The binder covers a largely helical surface of its target, a dehydrogenase, where methionine and leucine side chains lie among charged and polar ones. The site extends to the glutamine at the end of the target chain shown, which may be only one domain of the enzyme. The binder is a 63-residue minibinder with three helices. All structures and effects on binding described here come from computation, not experiment.

The target sequence is: MSDMDILAIASLSPNEREAKMGQLFQQLMPLSESEQVAALHNLIKEMAEKANDEQYKNLCLTNLKLAAALPDEELKRFLAVRMKASGELPKNLAERDLNLMQESLGEVDAQIRDKITRNMQ

The starting binder sequence is: MKDLKELEKMLEEMRKHNGGKSPFVEYLYEQVKEAIENGDELSEYIVKMVEFLYKEFKKIKDR

This is the structural model for those sequences.
């Protein structure tokens, strides 16, 4: 899978960022689970190493919005893949991802948060 | 620091409620079971994720 410049995406306007990340979702969904984990691992690693907190949260908030638009079964699978990809990072990067994702989950609209959390369970 | 057996019980409770059908919960459960079997420490990432998820689960159950 060709690498996307995640930091360039973080710098786009909210609407452009959402459109670009939506394209990434479309490229990701037909891949096997192991390919999805590998692709997300690389993207999250770059975010955790290079993005400032504002860029990181902007990406997380957009990701949560797009993920919430998935049908429940696809969302459950995406959430598991996303967690696995982050958990395989070096400890400091995985901790940064966890903290900023949890902050973002607390900041999204209640409908988004509810859909995400019920599909984690 | 939470005991691995306590985390396992939290996940078993959630698994009973969802019938084993959450890939997210199943992944966490496998990580905890592997740590118990191997005598390894569980990563803080997994510990915090289990604790977060159980807190959310308890909100629903307490209604």
């Amino acid at each position: 899978m060709s690498d996307m410049d995640i930091l360039a995406i973080a710098s786009l306007s909210p609407n452009e960022r959402e459109a670009k990340m939506g394209q990434l979702f479309q490229q990701l969904m037909p891949l096997s689970e192991s390919e999805q984990v590998a692709a997300l691992h690389n993207l999250i690693k770059e975010m955790a190493e290079k993005a400032n907190d504002e860029q990181y949260k902007n990406l997380c908030l957009t990701n949560l919005k797009l993920a919430a638009a998935l049908p429940d079964e696809e969302l459950k699978r995406f959430l598991a893949v996303r967690m696995k990809a982050s958990g395989e990072l070096p400890k400091n990067l995985a901790e940064r991802d966890l903290n900023l994702m949890q902050e973002s989950l607390g900041e999204v609209d209640a409908q988004i948060r509810d859909k995400i959390t019920r599909n984690m369970q | 620091m939470k005991d691995l057996k306590e985390l396992e019980k939290m996940l078993e409770e959630m698994r009973k409620h969802n019938g084993g059908k959450s890939p997210f919960v199943e992944y966490l459960y496998e990580q905890v079971k592997e740590a118990i079997e191997n005598g390894d420490e569980l990563s803080e990432y997994i510990v915090k994720m289990v604790e977060f998820l159980y807190k959310e689960f308890k909100k629903i159950k307490d209604r």

In the starting model, the binder's second helix sets F24, Y27 and L28 against target M83. From the third helix, Y45 also lies against M83 and hydrogen bonds to its backbone, K48 rests on target L98, and F52 and L53 meet target M120. Binder N18, S22 and V25 gather around the target's terminal Q121. Each candidate is made from, and compared with, the best design so far, called the baseline, which is initially the starting sequence.

The first candidate, P23V, is a poorer predicted binder than the baseline. Binder P23 sits at the beginning of the second helix and only grazes target K76 and A80. With valine there, the complex has no reliable modelled arrangement. Such light contacts explain little, but proline restricts the backbone and often suits the first turn of a helix, so its contribution may be to local shape.

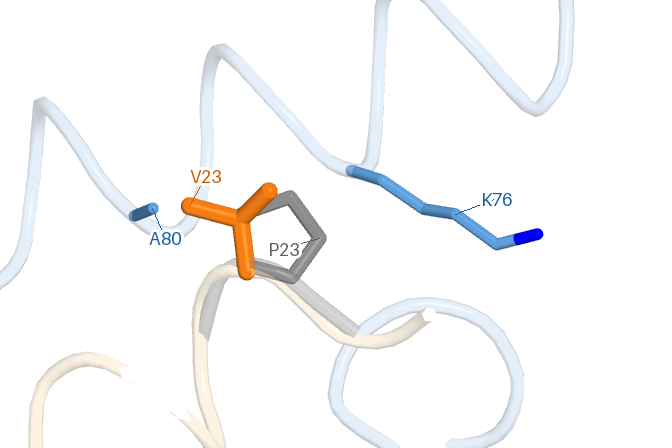
The P23V variant is laid onto the baseline pose near target K76 and A80, with the old side chain gray, the new one orange and target residues blue. Here and below, any dashes link polar atoms that lie close in one sampled model; the text goes by what most predictions agree on, which may be fewer bonds.

With L53F, in the third helix, predicted affinity decreases. The original leucine lies against target M120, whereas the phenylalanine variant cannot be placed with confidence. Both side chains are hydrophobic, which suggests a problem of fit: a broad, rigid ring may not settle into the space that a leucine occupies.

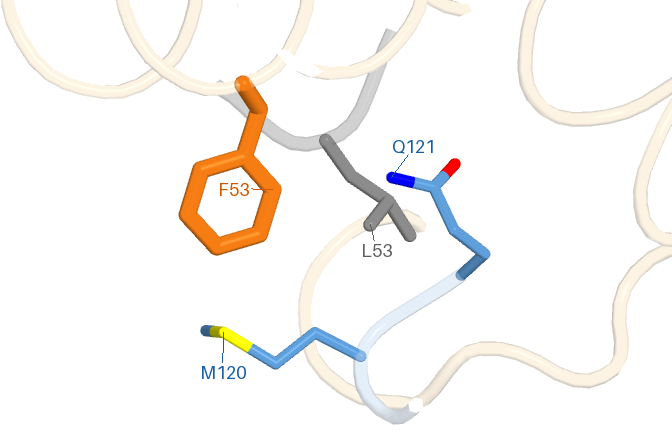
Binder mutation L53F is shown with target M120 and Q121.

Y27L, in the second helix, also gives a poorer predicted binder. Tyrosine spans target M83 and K84, and its replacement leaves the binding geometry uncertain. An aromatic face can cover both a methionine and the hydrocarbon stem of a lysine, and the shorter leucine probably cannot reproduce that coverage.

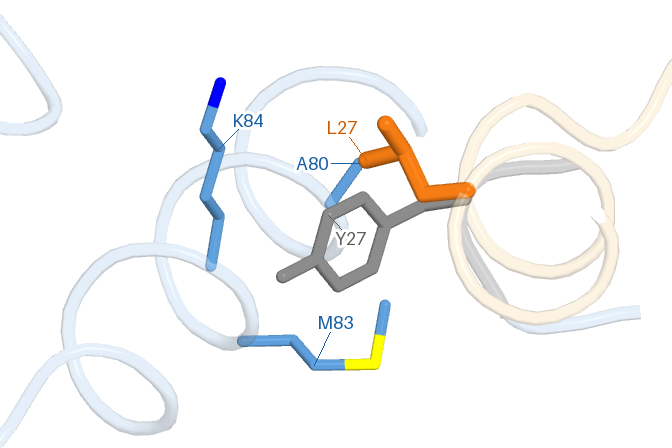
The Y27L variant is superimposed on the baseline pose beside target A80, M83 and K84.

At the neighbouring position, L28G decreases predicted affinity. Binder L28 is part of the group surrounding target M83, and no dependable pose emerges without it. Glycine both removes the side chain and makes a helix more costly to form, so lost packing and a less stable second helix are each plausible causes.

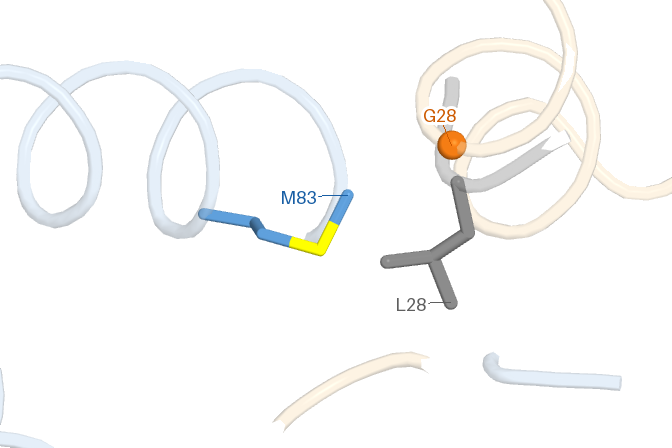
Binder mutation L28G is shown next to target M83.

The candidate carrying E56F is a poorer predicted binder. Glutamate at this third-helix position makes only glancing contact with target T117 and Q121. A phenylalanine could in principle bury more surface, but the variant's placement is too uncertain to show any such gain. The ring may be poorly accommodated beside these polar residues.

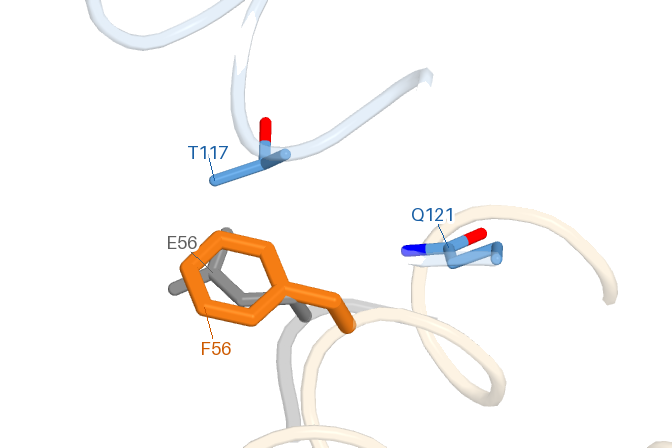
Binder mutation E56F is shown with target T117 and Q121.

I60L, near the end of the third helix, leaves predicted affinity essentially unchanged. Isoleucine scarcely reaches target Q121, while leucine, which branches farther from the backbone, settles against it. The closer contact brings no evident benefit, and the starting sequence remains the baseline.

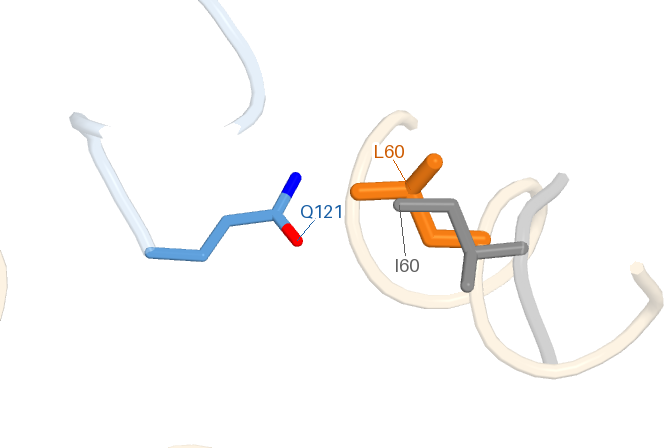
Binder mutation I60L is shown beside target Q121.

In the first helix, N18S makes little difference to predicted affinity and is not retained. Asparagine hydrogen bonds to the backbone of target Q121, a residue that the shorter serine only brushes. Meanwhile, binder F57 gains contact with Q121. Either this compensates for the lost bond, or the bond contributes little in the first place.

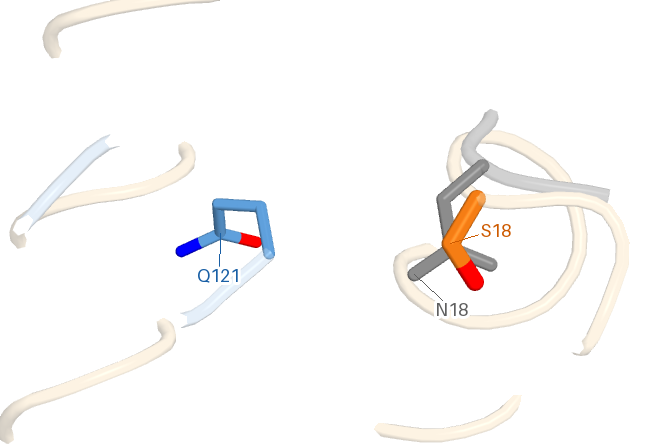
Binder mutation N18S is shown with target Q121.

Predicted affinity decreases with F52N. From the third helix, the phenylalanine bridges target L105 and M120, whereas the asparagine variant has no well-defined position on the target. A small polar amide is probably a weak substitute for a ring on this hydrophobic patch, since it covers less surface and needs hydrogen-bond partners when buried.

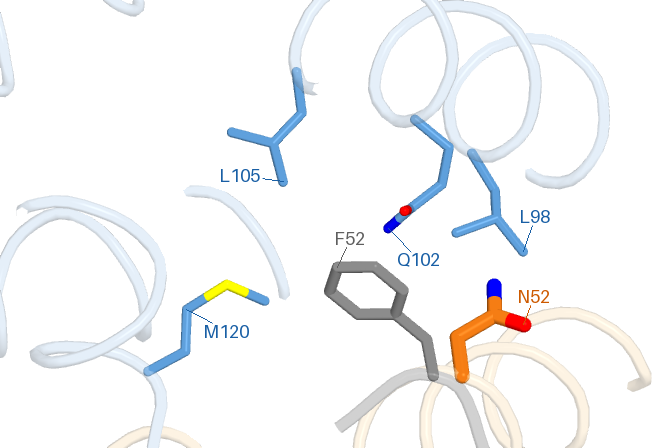
Binder mutation F52N is shown among target L98, Q102, L105 and M120.

F24W, in the second helix, yields a comparable predicted binder. Tryptophan keeps the phenylalanine's contacts with target L79, M83 and M120, reaches L98, and hydrogen bonds to the backbone of L79. The pose shifts, however. Binder P23 now meets target A80 and M83, binder Y27 exchanges target K84 for G87, and binder L28 leaves M83. Binder E44 also moves away from the like charge of target E95. The gains and losses appear to cancel, and the baseline keeps F24.

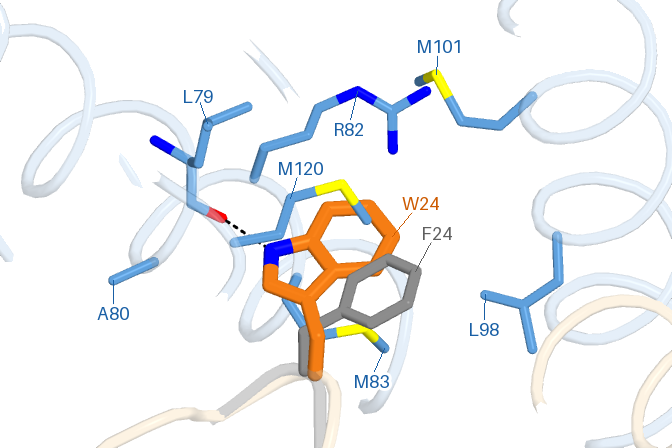
F24W is shown with the old binder laid onto the new pose, near target residues including L79, M83, L98 and M120.

With K48R, in the third helix, predicted affinity increases. Arginine preserves the lysine's packing against target L98 and adds a hydrogen bond to target N99, while the close approach of binder E44 to target E95 disappears. Arginine seems well matched to this boundary between nonpolar and polar surface, because its stem can lie on the leucine while its guanidinium group reaches a polar partner. This candidate becomes the baseline.

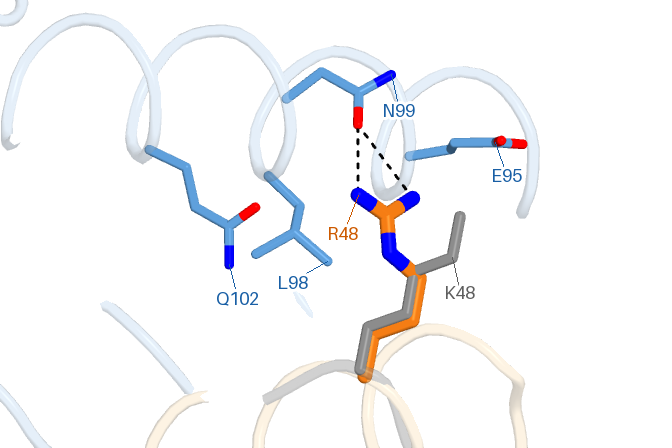
Binder mutation K48R is shown with target E95, L98, N99 and Q102.

Made on the baseline containing R48, I60L again has no appreciable effect on predicted affinity. Leucine once more turns a marginal contact with target Q121 into packing, and this time binder E56 also comes to rest against target T117. Extra contact along this edge appears to be worth little, and I60 stays.

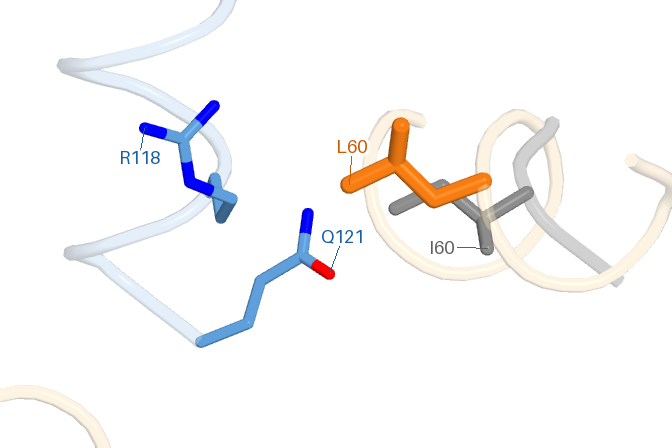
Binder mutation I60L is shown in the R48 background with target R118 and Q121.

Y27R produces a far poorer predicted binder. The tyrosine's contacts with target M83 and K84 give way to a complex that cannot be modelled reliably. Arginine removes the aromatic ring and may also bring a positive charge close to K84. Together with Y27L, the result suggests that neither hydrophobicity nor length alone replaces tyrosine here.

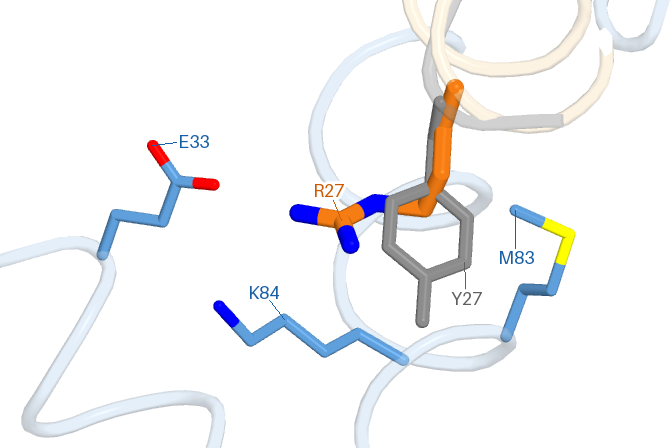
Binder mutation Y27R is shown with target E33, M83 and K84.

Predicted affinity holds about steady with E56L, which is not carried forward. Where glutamate skims target T117 and Q121, leucine lies against T117 and M120, and binder F52 gains contact with target Q102. Because leucine is tolerated, the earlier result with phenylalanine more likely reflects the ring's size or shape than the loss of negative charge.

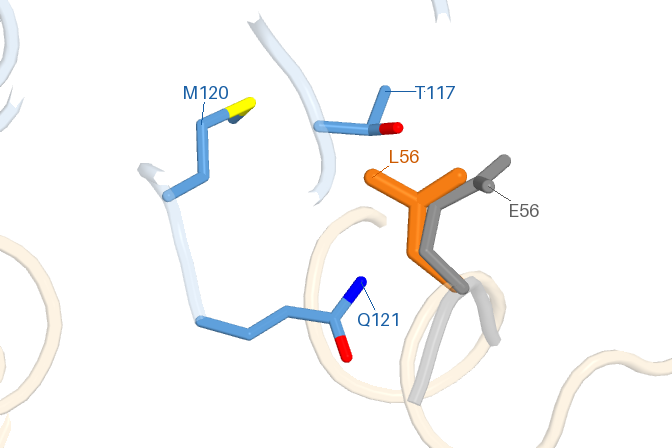
Binder mutation E56L is shown with target T117, M120 and Q121.

V25I, in the second helix, decreases predicted affinity. Both valine and isoleucine sit against target Q121, and the variant even adds a backbone hydrogen bond between binder L53 and that glutamine. The contacts do not explain the decrease, although the extra carbon may be awkward to fit beside the target's terminus.

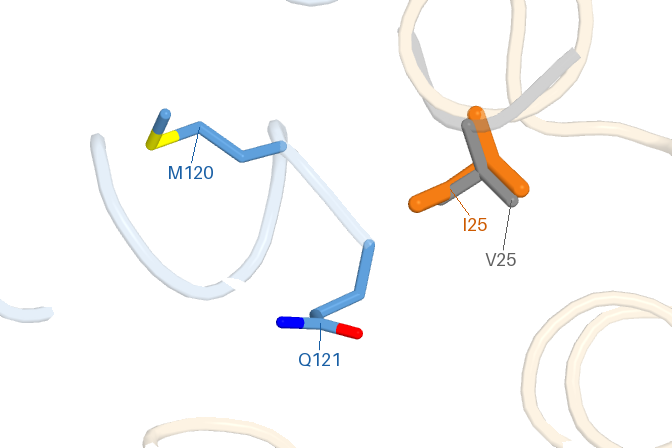
Binder mutation V25I is shown beside target M120 and Q121.

The F24M candidate is a better predicted binder. Methionine retains the contacts with target L79, M83 and M120 and adds A80. Elsewhere, binder N18 gains packing against target Q121, and binder F52 against target Q102. A flexible, unbranched side chain may follow this hydrophobic surface more closely than either phenylalanine or tryptophan can. F24M joins K48R in the baseline.

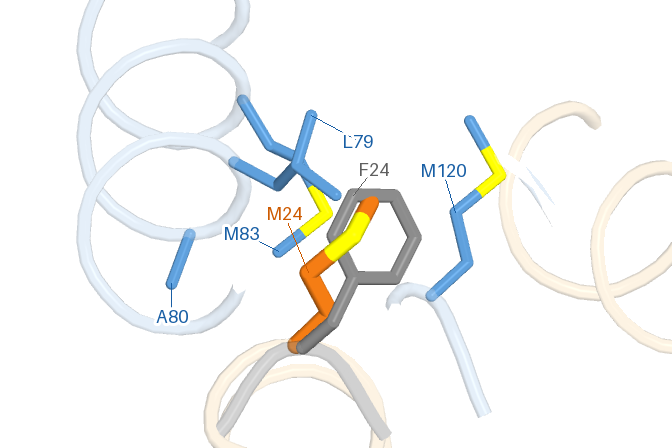
Binder mutation F24M is shown among target L79, A80, M83 and M120.

R48H lowers predicted affinity. In the current baseline, binder R48 forms a salt bridge with target E95 as well as hydrogen bonding to N99 and resting on L98. Histidine keeps only the L98 contact, and a new salt bridge between binder E44 and target K91 apparently does not make up the difference. Shorter and mostly uncharged at neutral pH, histidine probably lacks the reach and charge that suit this position, so R48 remains.

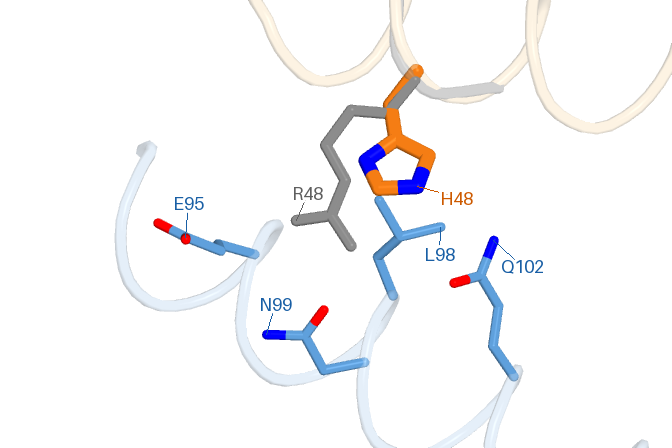
Binder mutation R48H is shown with target E95, L98, N99 and Q102.

In the first helix, H17F increases predicted affinity. Histidine has no persistent contact with the target, whereas phenylalanine lies against target Q121, and binder M14 comes into contact with the same residue. The ring may help enclose the end of the target chain, or it may steady the binder's own packing nearby. The mutation is carried forward with F24M and K48R.

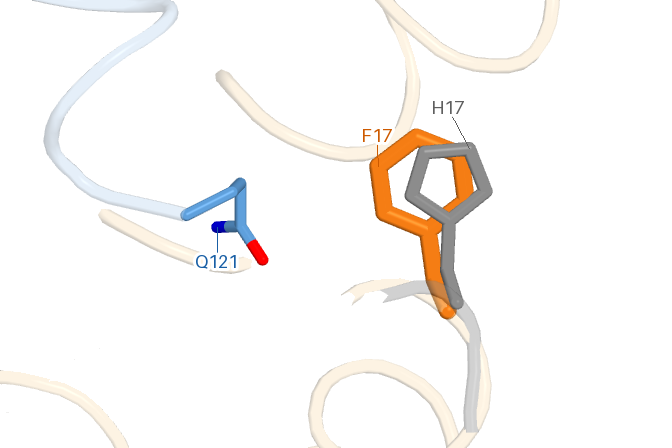
Binder mutation H17F is shown next to target Q121.

D40E, in the loop between the second and third helices, gives an essentially equivalent predicted binder. Neither aspartate nor glutamate engages the target consistently. Lengthening a side chain away from the interface while keeping its charge would be expected to matter little, and the baseline is unchanged.

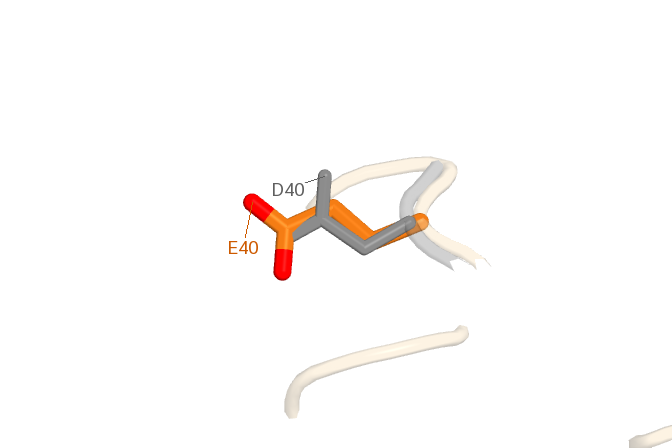
Binder mutation D40E is shown, with no target residue near enough to be drawn.

With V47A, in the third helix, predicted affinity stays about the same, and the mutation is not adopted. Neither side chain makes lasting contact with the target. Binder F17 does lose its packing against target Q121 without evident cost, which cautions against attributing the benefit of H17F to that contact alone.

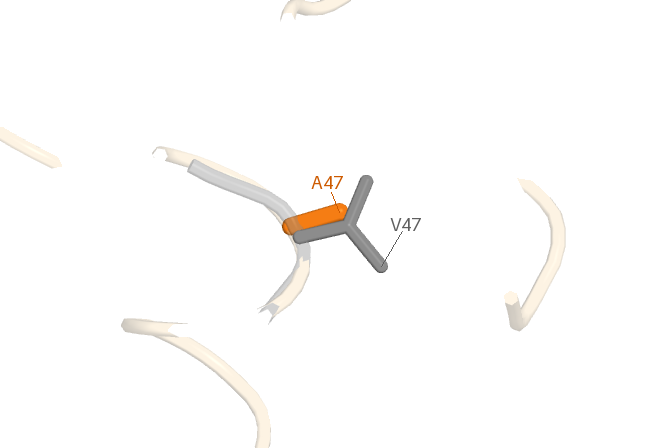
Binder mutation V47A is shown, with no target residue within drawing range.

The best design overall combines H17F, F24M and K48R. It is a far better predicted binder than the starting design, and its interface is modelled with confidence.

Its sequence is: MKDLKELEKMLEEMRKFNGGKSPMVEYLYEQVKEAIENGDELSEYIVRMVEFLYKEFKKIKDR

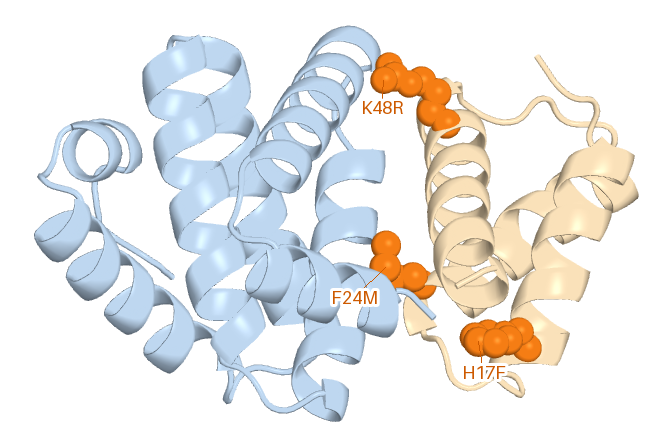
The final complex is shown with the target pale blue, the binder pale orange and the side chains that differ from the start as orange spheres.

Against this target, the predictions favor a closely fitted hydrophobic centre built around target M83 and M120. On the binder's second helix, this means a flexible methionine at position 24, an aromatic tyrosine at 27 and a leucine at 28. On the third, it means phenylalanine at 52 and leucine at 53. Binder Y45 and S22 hydrogen bond to the backbones of target M83 and M120, respectively, in both the starting and final models, although no mutation tests their importance.

Beside this centre, the predictions favor arginine at binder position 48, where a long, positively charged side chain can cover target L98 and reach E95 and N99. Near target Q121, they prefer phenylalanine to histidine at binder position 17, and valine to isoleucine at 25. The substitutions tried at binder positions 18, 40, 47 and 60 make little difference, as does leucine at 56.

The changes to avoid, on these predictions, are replacing the ring at binder position 27 or 52 with the nonaromatic residues tried, stripping the side chain from 28, exchanging the proline at 23 for valine, shortening 48 to histidine, and introducing phenylalanine at 53 or 56. Arginine at 27 is especially unfavorable. Added bulk or contact does not by itself raise predicted affinity, which appears to depend more on how well each side chain's shape and polarity match the surface beneath it.